Designing a minibinder against a bacterial HPr protein

The target was a bacterial phosphocarrier protein of the HPr family.

Target sequence: MNRLFKNVVIINDLGLHARAAAMVSKIVQNAAAGVWMMKDGERIDAASVLDILTLAGSKGSKIRIEIEDPSDSDILDELASLIENGFGE

Starting binder, 75 residues: SILDRLRRRLGRLQSTLGALIAQWRRTMAKERKARRAGQDGRADRHFAIAMKLRIPMQATLAKVWGTDAQIDANQ

In silico complex, binder last:
Amino acid sequence: MNRLFKNVVIINDLGLHARAAAMVSKIVQNAAAGVWMMKDGERIDAASVLDILTLAGSKGSKIRIEIEDPSDSDILDELASLIENGFGE
Amino acid sequence: SILDRLRRRLGRLQSTLGALIAQWRRTMAKERKARRAGQDGRADRHFAIAMKLRIPMQATLAKVWGTDAQIDANQ
Repeated sequence: MNRLFKNVVIINDLGLHARAAAMVSKIVQNAAAGVWMMKDGERIDAASVLDILTLAGSKGSKIRIEIEDPSDSDILDELASLIENGFGE
Repeated sequence: SILDRLRRRLGRLQSTLGALIAQWRRTMAKERKARRAGQDGRADRHFAIAMKLRIPMQATLAKVWGTDAQIDANQ
């Protein structure tokens, strides 16, 4: 199944801090097309660590991850898993 | 200790970055409000201010990463 988005909740105490944002960006670098993250109506380029940080995603934040190209479904799943597992703490 | 000094520096840098992000978010909230009200000139001015904040945000983030690397090297 080639989903184009997933909704996840941030569970780690530090949220989308600098190291977590770097992990997201590193995964996104493998994508064929654009990858986006959204929180509270704000949409950012998930390839950019700085943009990820501007979401100010704290514990409990609802995040939507979107991919432009269905071929990136593995990237989408990997990002969702990373967030759902609390960025490895 | 060296690690104590590095950790205090990291804390200060993270606080600075957090304050810049908060300022960026306040500025972009003003941009969105103006945009919804059809005040595109005001919205554009707020957007320009927010884009200028990215310079010190990026510089501070680079210092965070540098300090993190120094902490890792001393463990």

The site centred on a target helix bearing the hydrophobic Val49, Leu50 and Leu53 alongside Asp51, Thr54 and Leu55, with Ala56 in the following loop and the strand residues Lys39 and Glu42 nearby. The binder met this surface with two helices.

Each design was made from, and compared with, the best one so far, called the template. All structures and effects on binding were computed predictions, not measurements.

1. The binder was modified through Trp24→Tyr + Asp68→Tyr, and its predicted affinity rose. On binder helix 1, Tyr24 lay against target Thr54 as the tryptophan had. On helix 2, Asp68 had lacked a stable partner, whereas Tyr68 packed against target Arg19, and binder Trp65 shifted from target Val49 to Ala18 and Ala22. Aromatic rings pair well with arginine, a plausible source of the gain, although neither substitution was tested alone. This design became the template.

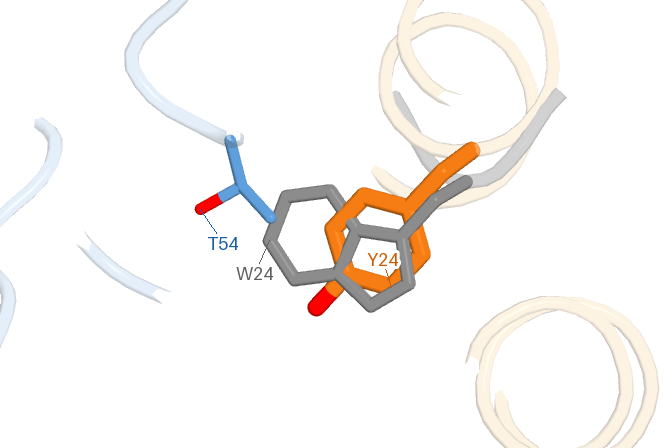
Trp24→Tyr beside target Thr54, with the old side chain gray, the new one orange and the target residue blue. Throughout, dashed lines are the polar contacts of just the one model drawn; the text counts only contacts that most of the models share.

2. Gln58→Ser was probably a neutral change. On helix 2, both side chains only grazed target Leu50, so shortening the residue apparently sacrificed little. The template was kept.

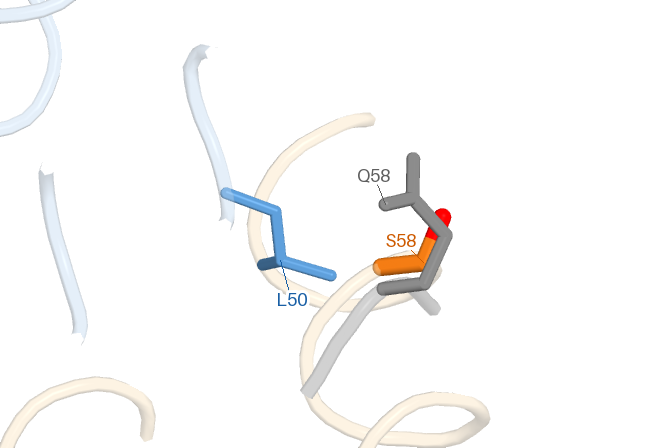
Gln58→Ser beside target Leu50.

3. The Leu61→Thr variant was expected to bind less tightly than the template. Leu61, on binder helix 2, had rested against target Leu53, while threonine only brushed that residue and Val49. A shorter, partly polar side chain presumably covered this hydrophobic patch poorly, and leucine stayed.

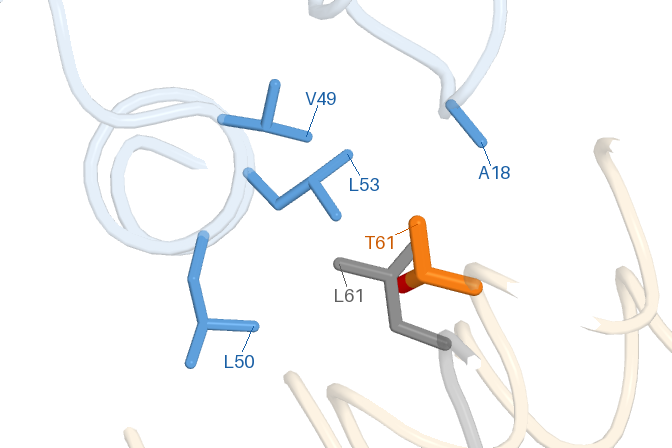
Leu61→Thr with target Ala18, Val49, Leu50 and Leu53.

4. With Met57→Gln + Tyr68→Gln, predicted affinity fell sharply. On binder helix 2, Gln57 still met target Leu50, but Gln68 lost the tyrosine's contact with target Arg19. A new hydrogen bond from binder Arg54 to target Thr54 did not compensate. The missing ring, a polar amide placed against leucine, or both could have been responsible, and neither substitution was kept.

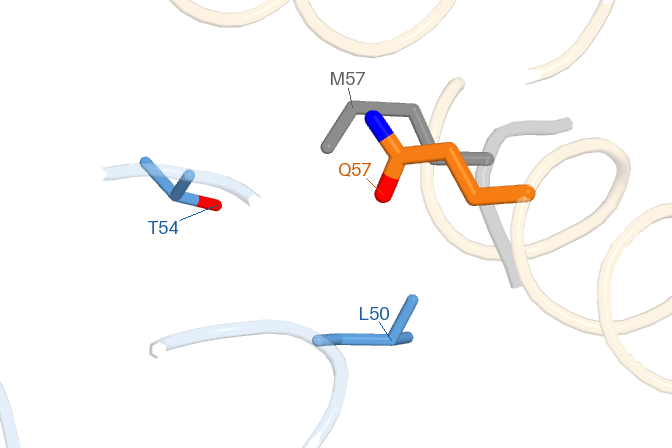
Met57→Gln with target Leu50 and Thr54.

5. Arg54→Glu gave what was predicted to be a much weaker binder. This helix 2 arginine had lain along target Leu50 and formed a salt bridge with target Asp51. Glutamate preserved the packing, and binder Gln58 also settled against Leu50, but two negative charges now sat close together. Trading attraction for repulsion was the likely cost, and arginine stayed.

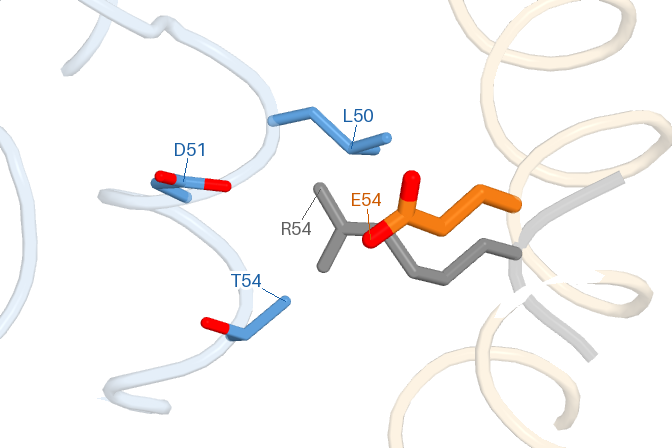
Arg54→Glu with target Leu50, Asp51 and Thr54.

6. The Arg25→Met + Gln58→Tyr variant was expected to bind far less tightly. Arg25, on binder helix 1, had formed a salt bridge with target Glu42, hydrogen-bonded to the target backbone at Thr54 and Leu55, and rested on Ala56, despite the nearby positive charge of target Lys39. Binder Gln58 had merely skimmed target Leu50. The variant could not be placed reliably, leaving its contacts unknown, and was discarded. Methionine's side chain cannot make arginine's polar bonds, though the bulky tyrosine may also have mattered.

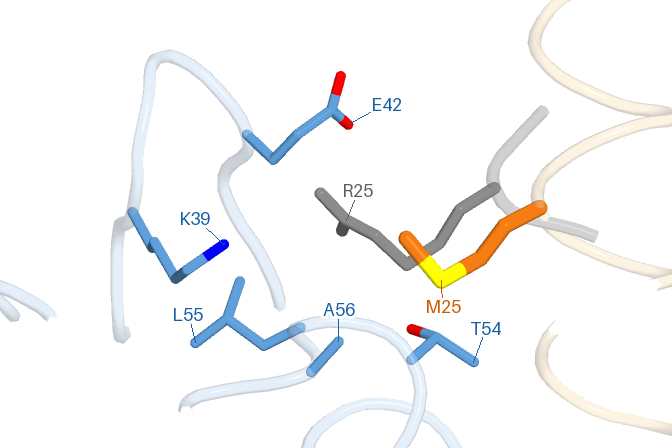
Arg25→Met with target Lys39, Glu42, Thr54, Leu55 and Ala56.

7. With Leu17→Ile, predicted affinity held steady. Both isomers lightly touched target Leu53 from helix 1, suggesting that a hydrophobic residue of equal size served equally well. The template was unchanged.

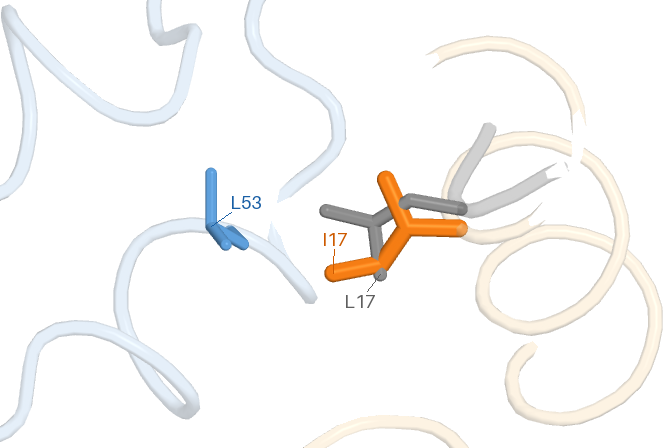
Leu17→Ile beside target Leu53.

8. Arg32→Leu + Arg54→Phe was modelled as a weaker binder and was not kept. On binder helix 1, Leu32 lost the arginine's contact with target Glu42. Binder Phe54 packed against target Leu50 and Thr54 but could not pair with Asp51. The extra packing seemingly fell short of replacing two positive charges that had faced acidic residues.

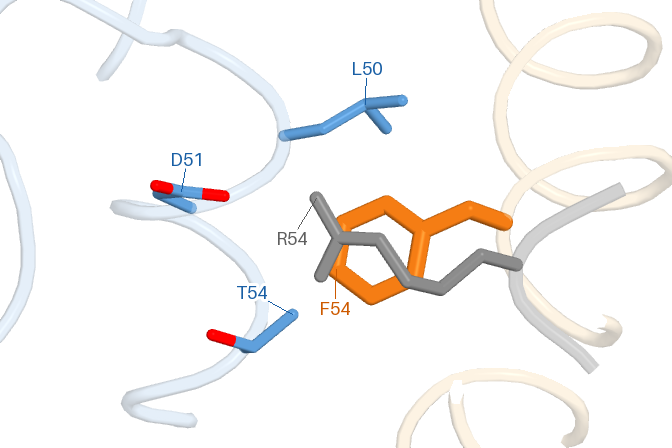
Arg54→Phe with target Leu50, Asp51 and Thr54.

9. The Arg25→Lys + Leu61→Phe variant was expected to bind less tightly. Binder Lys25 kept most of the arginine's contacts, including the salt bridge to target Glu42, but lost the backbone hydrogen bond to target Leu55. Binder Phe61 met target Ala18 and Val49 instead of Leu53, while binder Trp65 lost its contact with Ala18. Either lysine's smaller hydrogen-bonding group or the rearranged packing could explain the decline. The template stood.

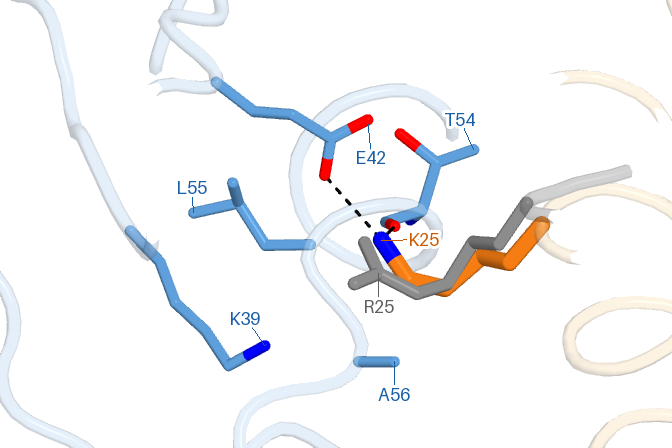
Arg25→Lys with target Lys39, Glu42, Thr54, Leu55 and Ala56.

10. With Arg25→Val + Gln58→Ser, predicted affinity fell. Binder Val25 only grazed target Thr54 and Ala56, making neither the salt bridge nor the backbone hydrogen bonds, and binder Ser58 still skimmed target Leu50. Since Gln58→Ser alone had been neutral, losing the arginine was the likely cause. Neither substitution was retained.

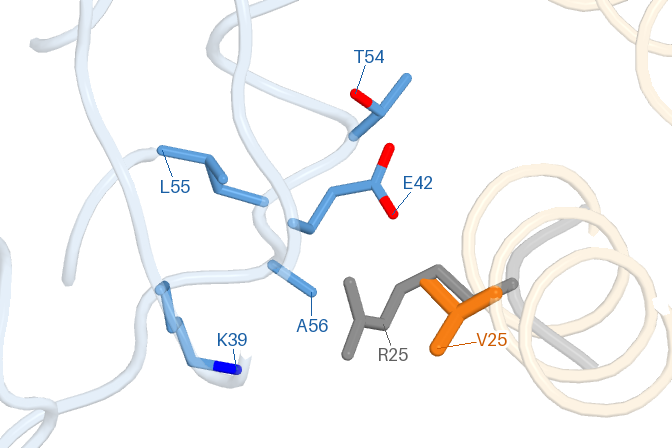
Arg25→Val with target Lys39, Glu42, Thr54, Leu55 and Ala56.

11. Ile21→Thr + Arg54→Leu was predicted to give a much weaker binder. Ile21, on binder helix 1, had covered target Leu53, and binder Arg54 had engaged target Leu50 and Asp51. No dependable arrangement of the new complex emerged. Reduced hydrophobic bulk and a missing charge were both plausible causes, and the design was dropped.

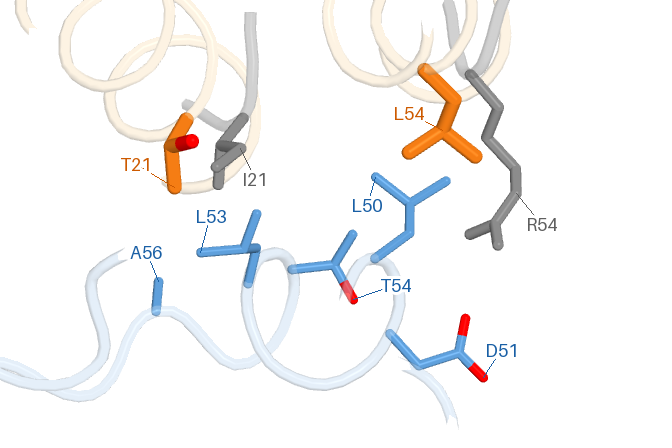
Ile21→Thr + Arg54→Leu with target Leu50, Asp51, Leu53, Thr54 and Ala56.

12. The Arg54→Gly variant was expected to bind far less tightly. With no side chain, glycine lost both the packing against target Leu50 and the salt bridge to Asp51, and it may also have loosened the helix. Removing this arginine was thus costly even without introducing a repelling charge. The template was kept.

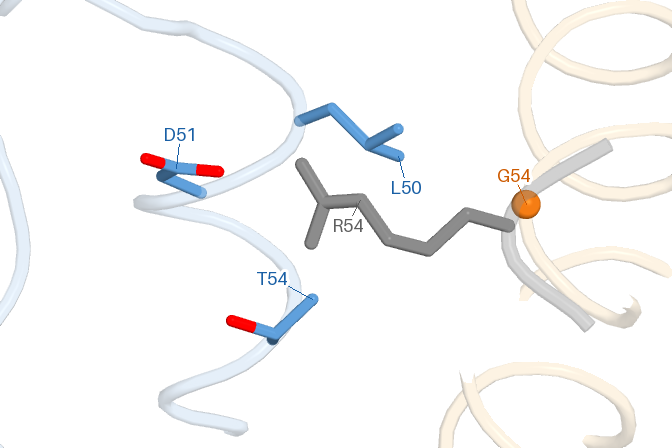
Arg54→Gly with target Leu50, Asp51 and Thr54.

13. With Arg25→Asn + Arg32→His, predicted affinity fell. Binder Asn25 retained only the hydrogen bond to the backbone of target Thr54. Binder His32 hydrogen-bonded to target Glu42, against which the arginine had rested. These shorter, largely neutral residues left Glu42 without a salt bridge, which probably contributed, and neither was carried forward.

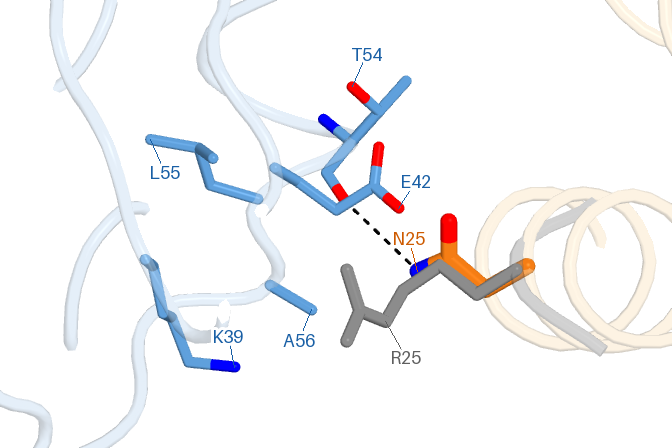
Arg25→Asn with target Lys39, Glu42, Thr54, Leu55 and Ala56.

14. Leu17→Val was modelled as a weaker binder. Valine lost the light touch on target Leu53 that leucine and isoleucine had both made. Side-chain size seemed to matter here, although so faint a contact may not explain the whole effect. Leucine stayed.

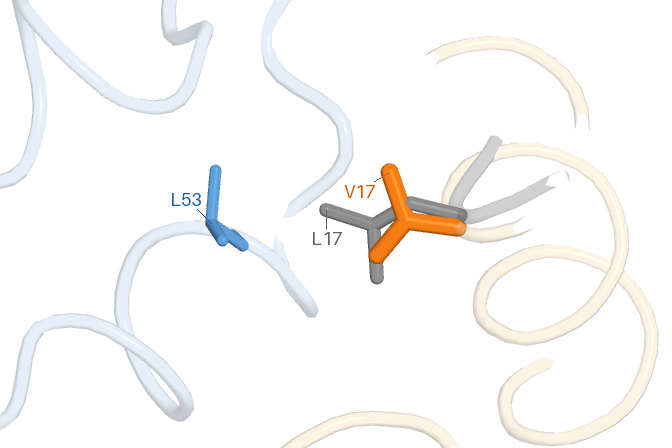
Leu17→Val beside target Leu53.

15. The Trp65→Leu variant was expected to bind more tightly than the template. On helix 2, tryptophan had touched target Ala18, Arg19 and Ala22, whereas leucine met only Ala18. Binder Leu61, however, gained packing against target Leu50. The smaller residue may have let the helix seat better on the hydrophobic patch. This design became the template.

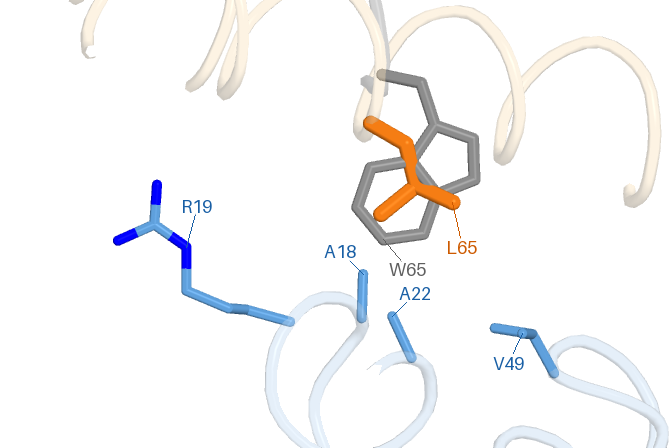
Trp65→Leu with target Ala18, Arg19, Ala22 and Val49.

16. With Gln58→Arg, predicted affinity held steady. The longer arginine lay against target Leu50, which glutamine had only brushed. The contact perhaps added little because other binder residues already covered that leucine, and the substitution was not adopted.

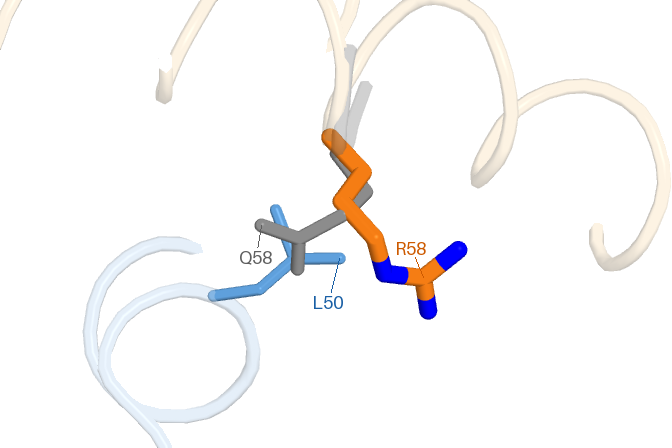
Gln58→Arg beside target Leu50.

17. Gln58→Asp was probably a neutral change. Aspartate grazed target Leu50 as glutamine had, and binder Val64 gained a contact with target Ala18. Tolerance of either charge suggested that position 58 lay at the rim of the interface. The template was unchanged.

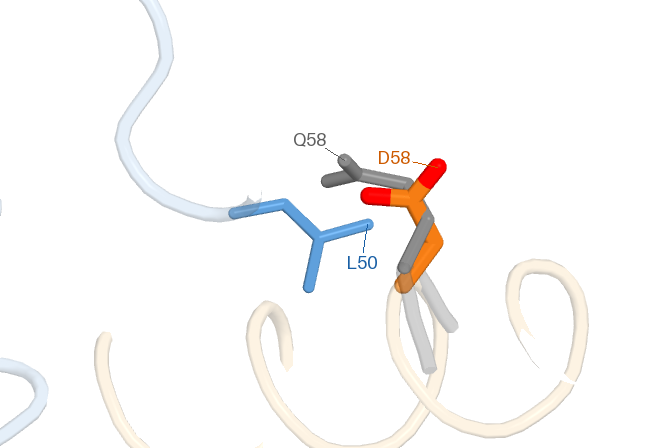
Gln58→Asp beside target Leu50.

18. The Arg32→Lys + Leu65→Phe variant was expected to bind about as well as the template. Binder Lys32 preserved the salt bridge that arginine made with target Glu42 in this template. Binder Phe65 reached target Ala22 and Val49 as well as Ala18, yet the pair brought no net gain. Both substitutions may have been neutral, or their effects may have cancelled, and neither was kept.

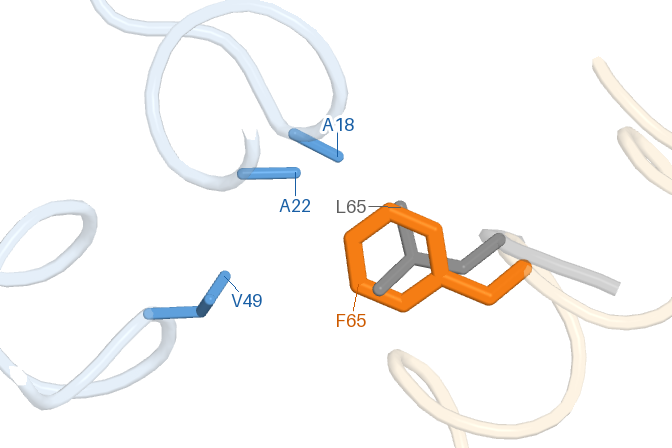
Leu65→Phe with target Ala18, Ala22 and Val49.

19. With Ile21→Ser + Asp72→Gln, predicted affinity fell sharply. Binder Ser21 lost the isoleucine's packing against target Leu53, while position 72 on helix 2 had no lasting contact before or after. Binder Arg25 also lost its salt bridge to target Glu42 and its hydrogen bond to the Leu55 backbone. Isoleucine may have helped position that arginine, one helical turn away, although an effect of Gln72 could not be excluded. The template stood.

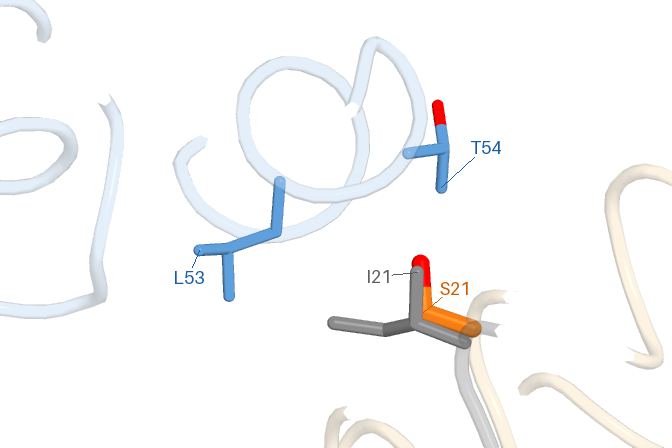
Ile21→Ser with target Leu53 and Thr54.

The best overall was design 15, which carried Trp24→Tyr + Trp65→Leu + Asp68→Tyr. It was predicted to bind far better than the starting binder, with a confidently modelled interface.

Final sequence: SILDRLRRRLGRLQSTLGALIAQYRRTMAKERKARRAGQDGRADRHFAIAMKLRIPMQATLAKVLGTYAQIDANQ

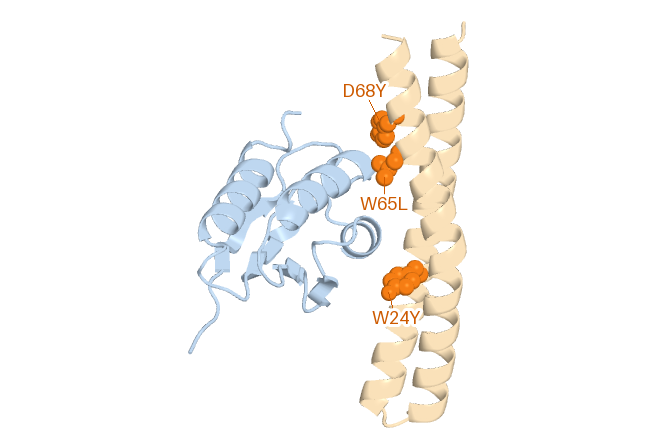
The final complex, with the target pale blue, the binder pale orange and the side chains that differ from the start as orange spheres.

The predictions favored a hydrophobic centre flanked by positive charges. Binder Ile21, Met57 and Leu61 together covered target Val49, Leu50 and Leu53. Arginine was preferred at binder position 54, where it combined packing against target Leu50 with a salt bridge to Asp51, and at position 25, where it reached both target Glu42 and the backbone of Thr54 and Leu55. At binder position 32, either arginine or lysine could pair with Glu42.

Around this centre, the favored binder had tyrosines at 24 and 68, against target Thr54 and Arg19 respectively, and leucine rather than tryptophan at 65, against target Ala18. Binder position 17 accepted leucine or isoleucine, and position 58 tolerated serine, arginine and aspartate. The predictions argued against shortening Leu17, putting small polar residues in the hydrophobic centre, facing target Asp51 with a negative charge, or giving up binder Arg25 or Arg54.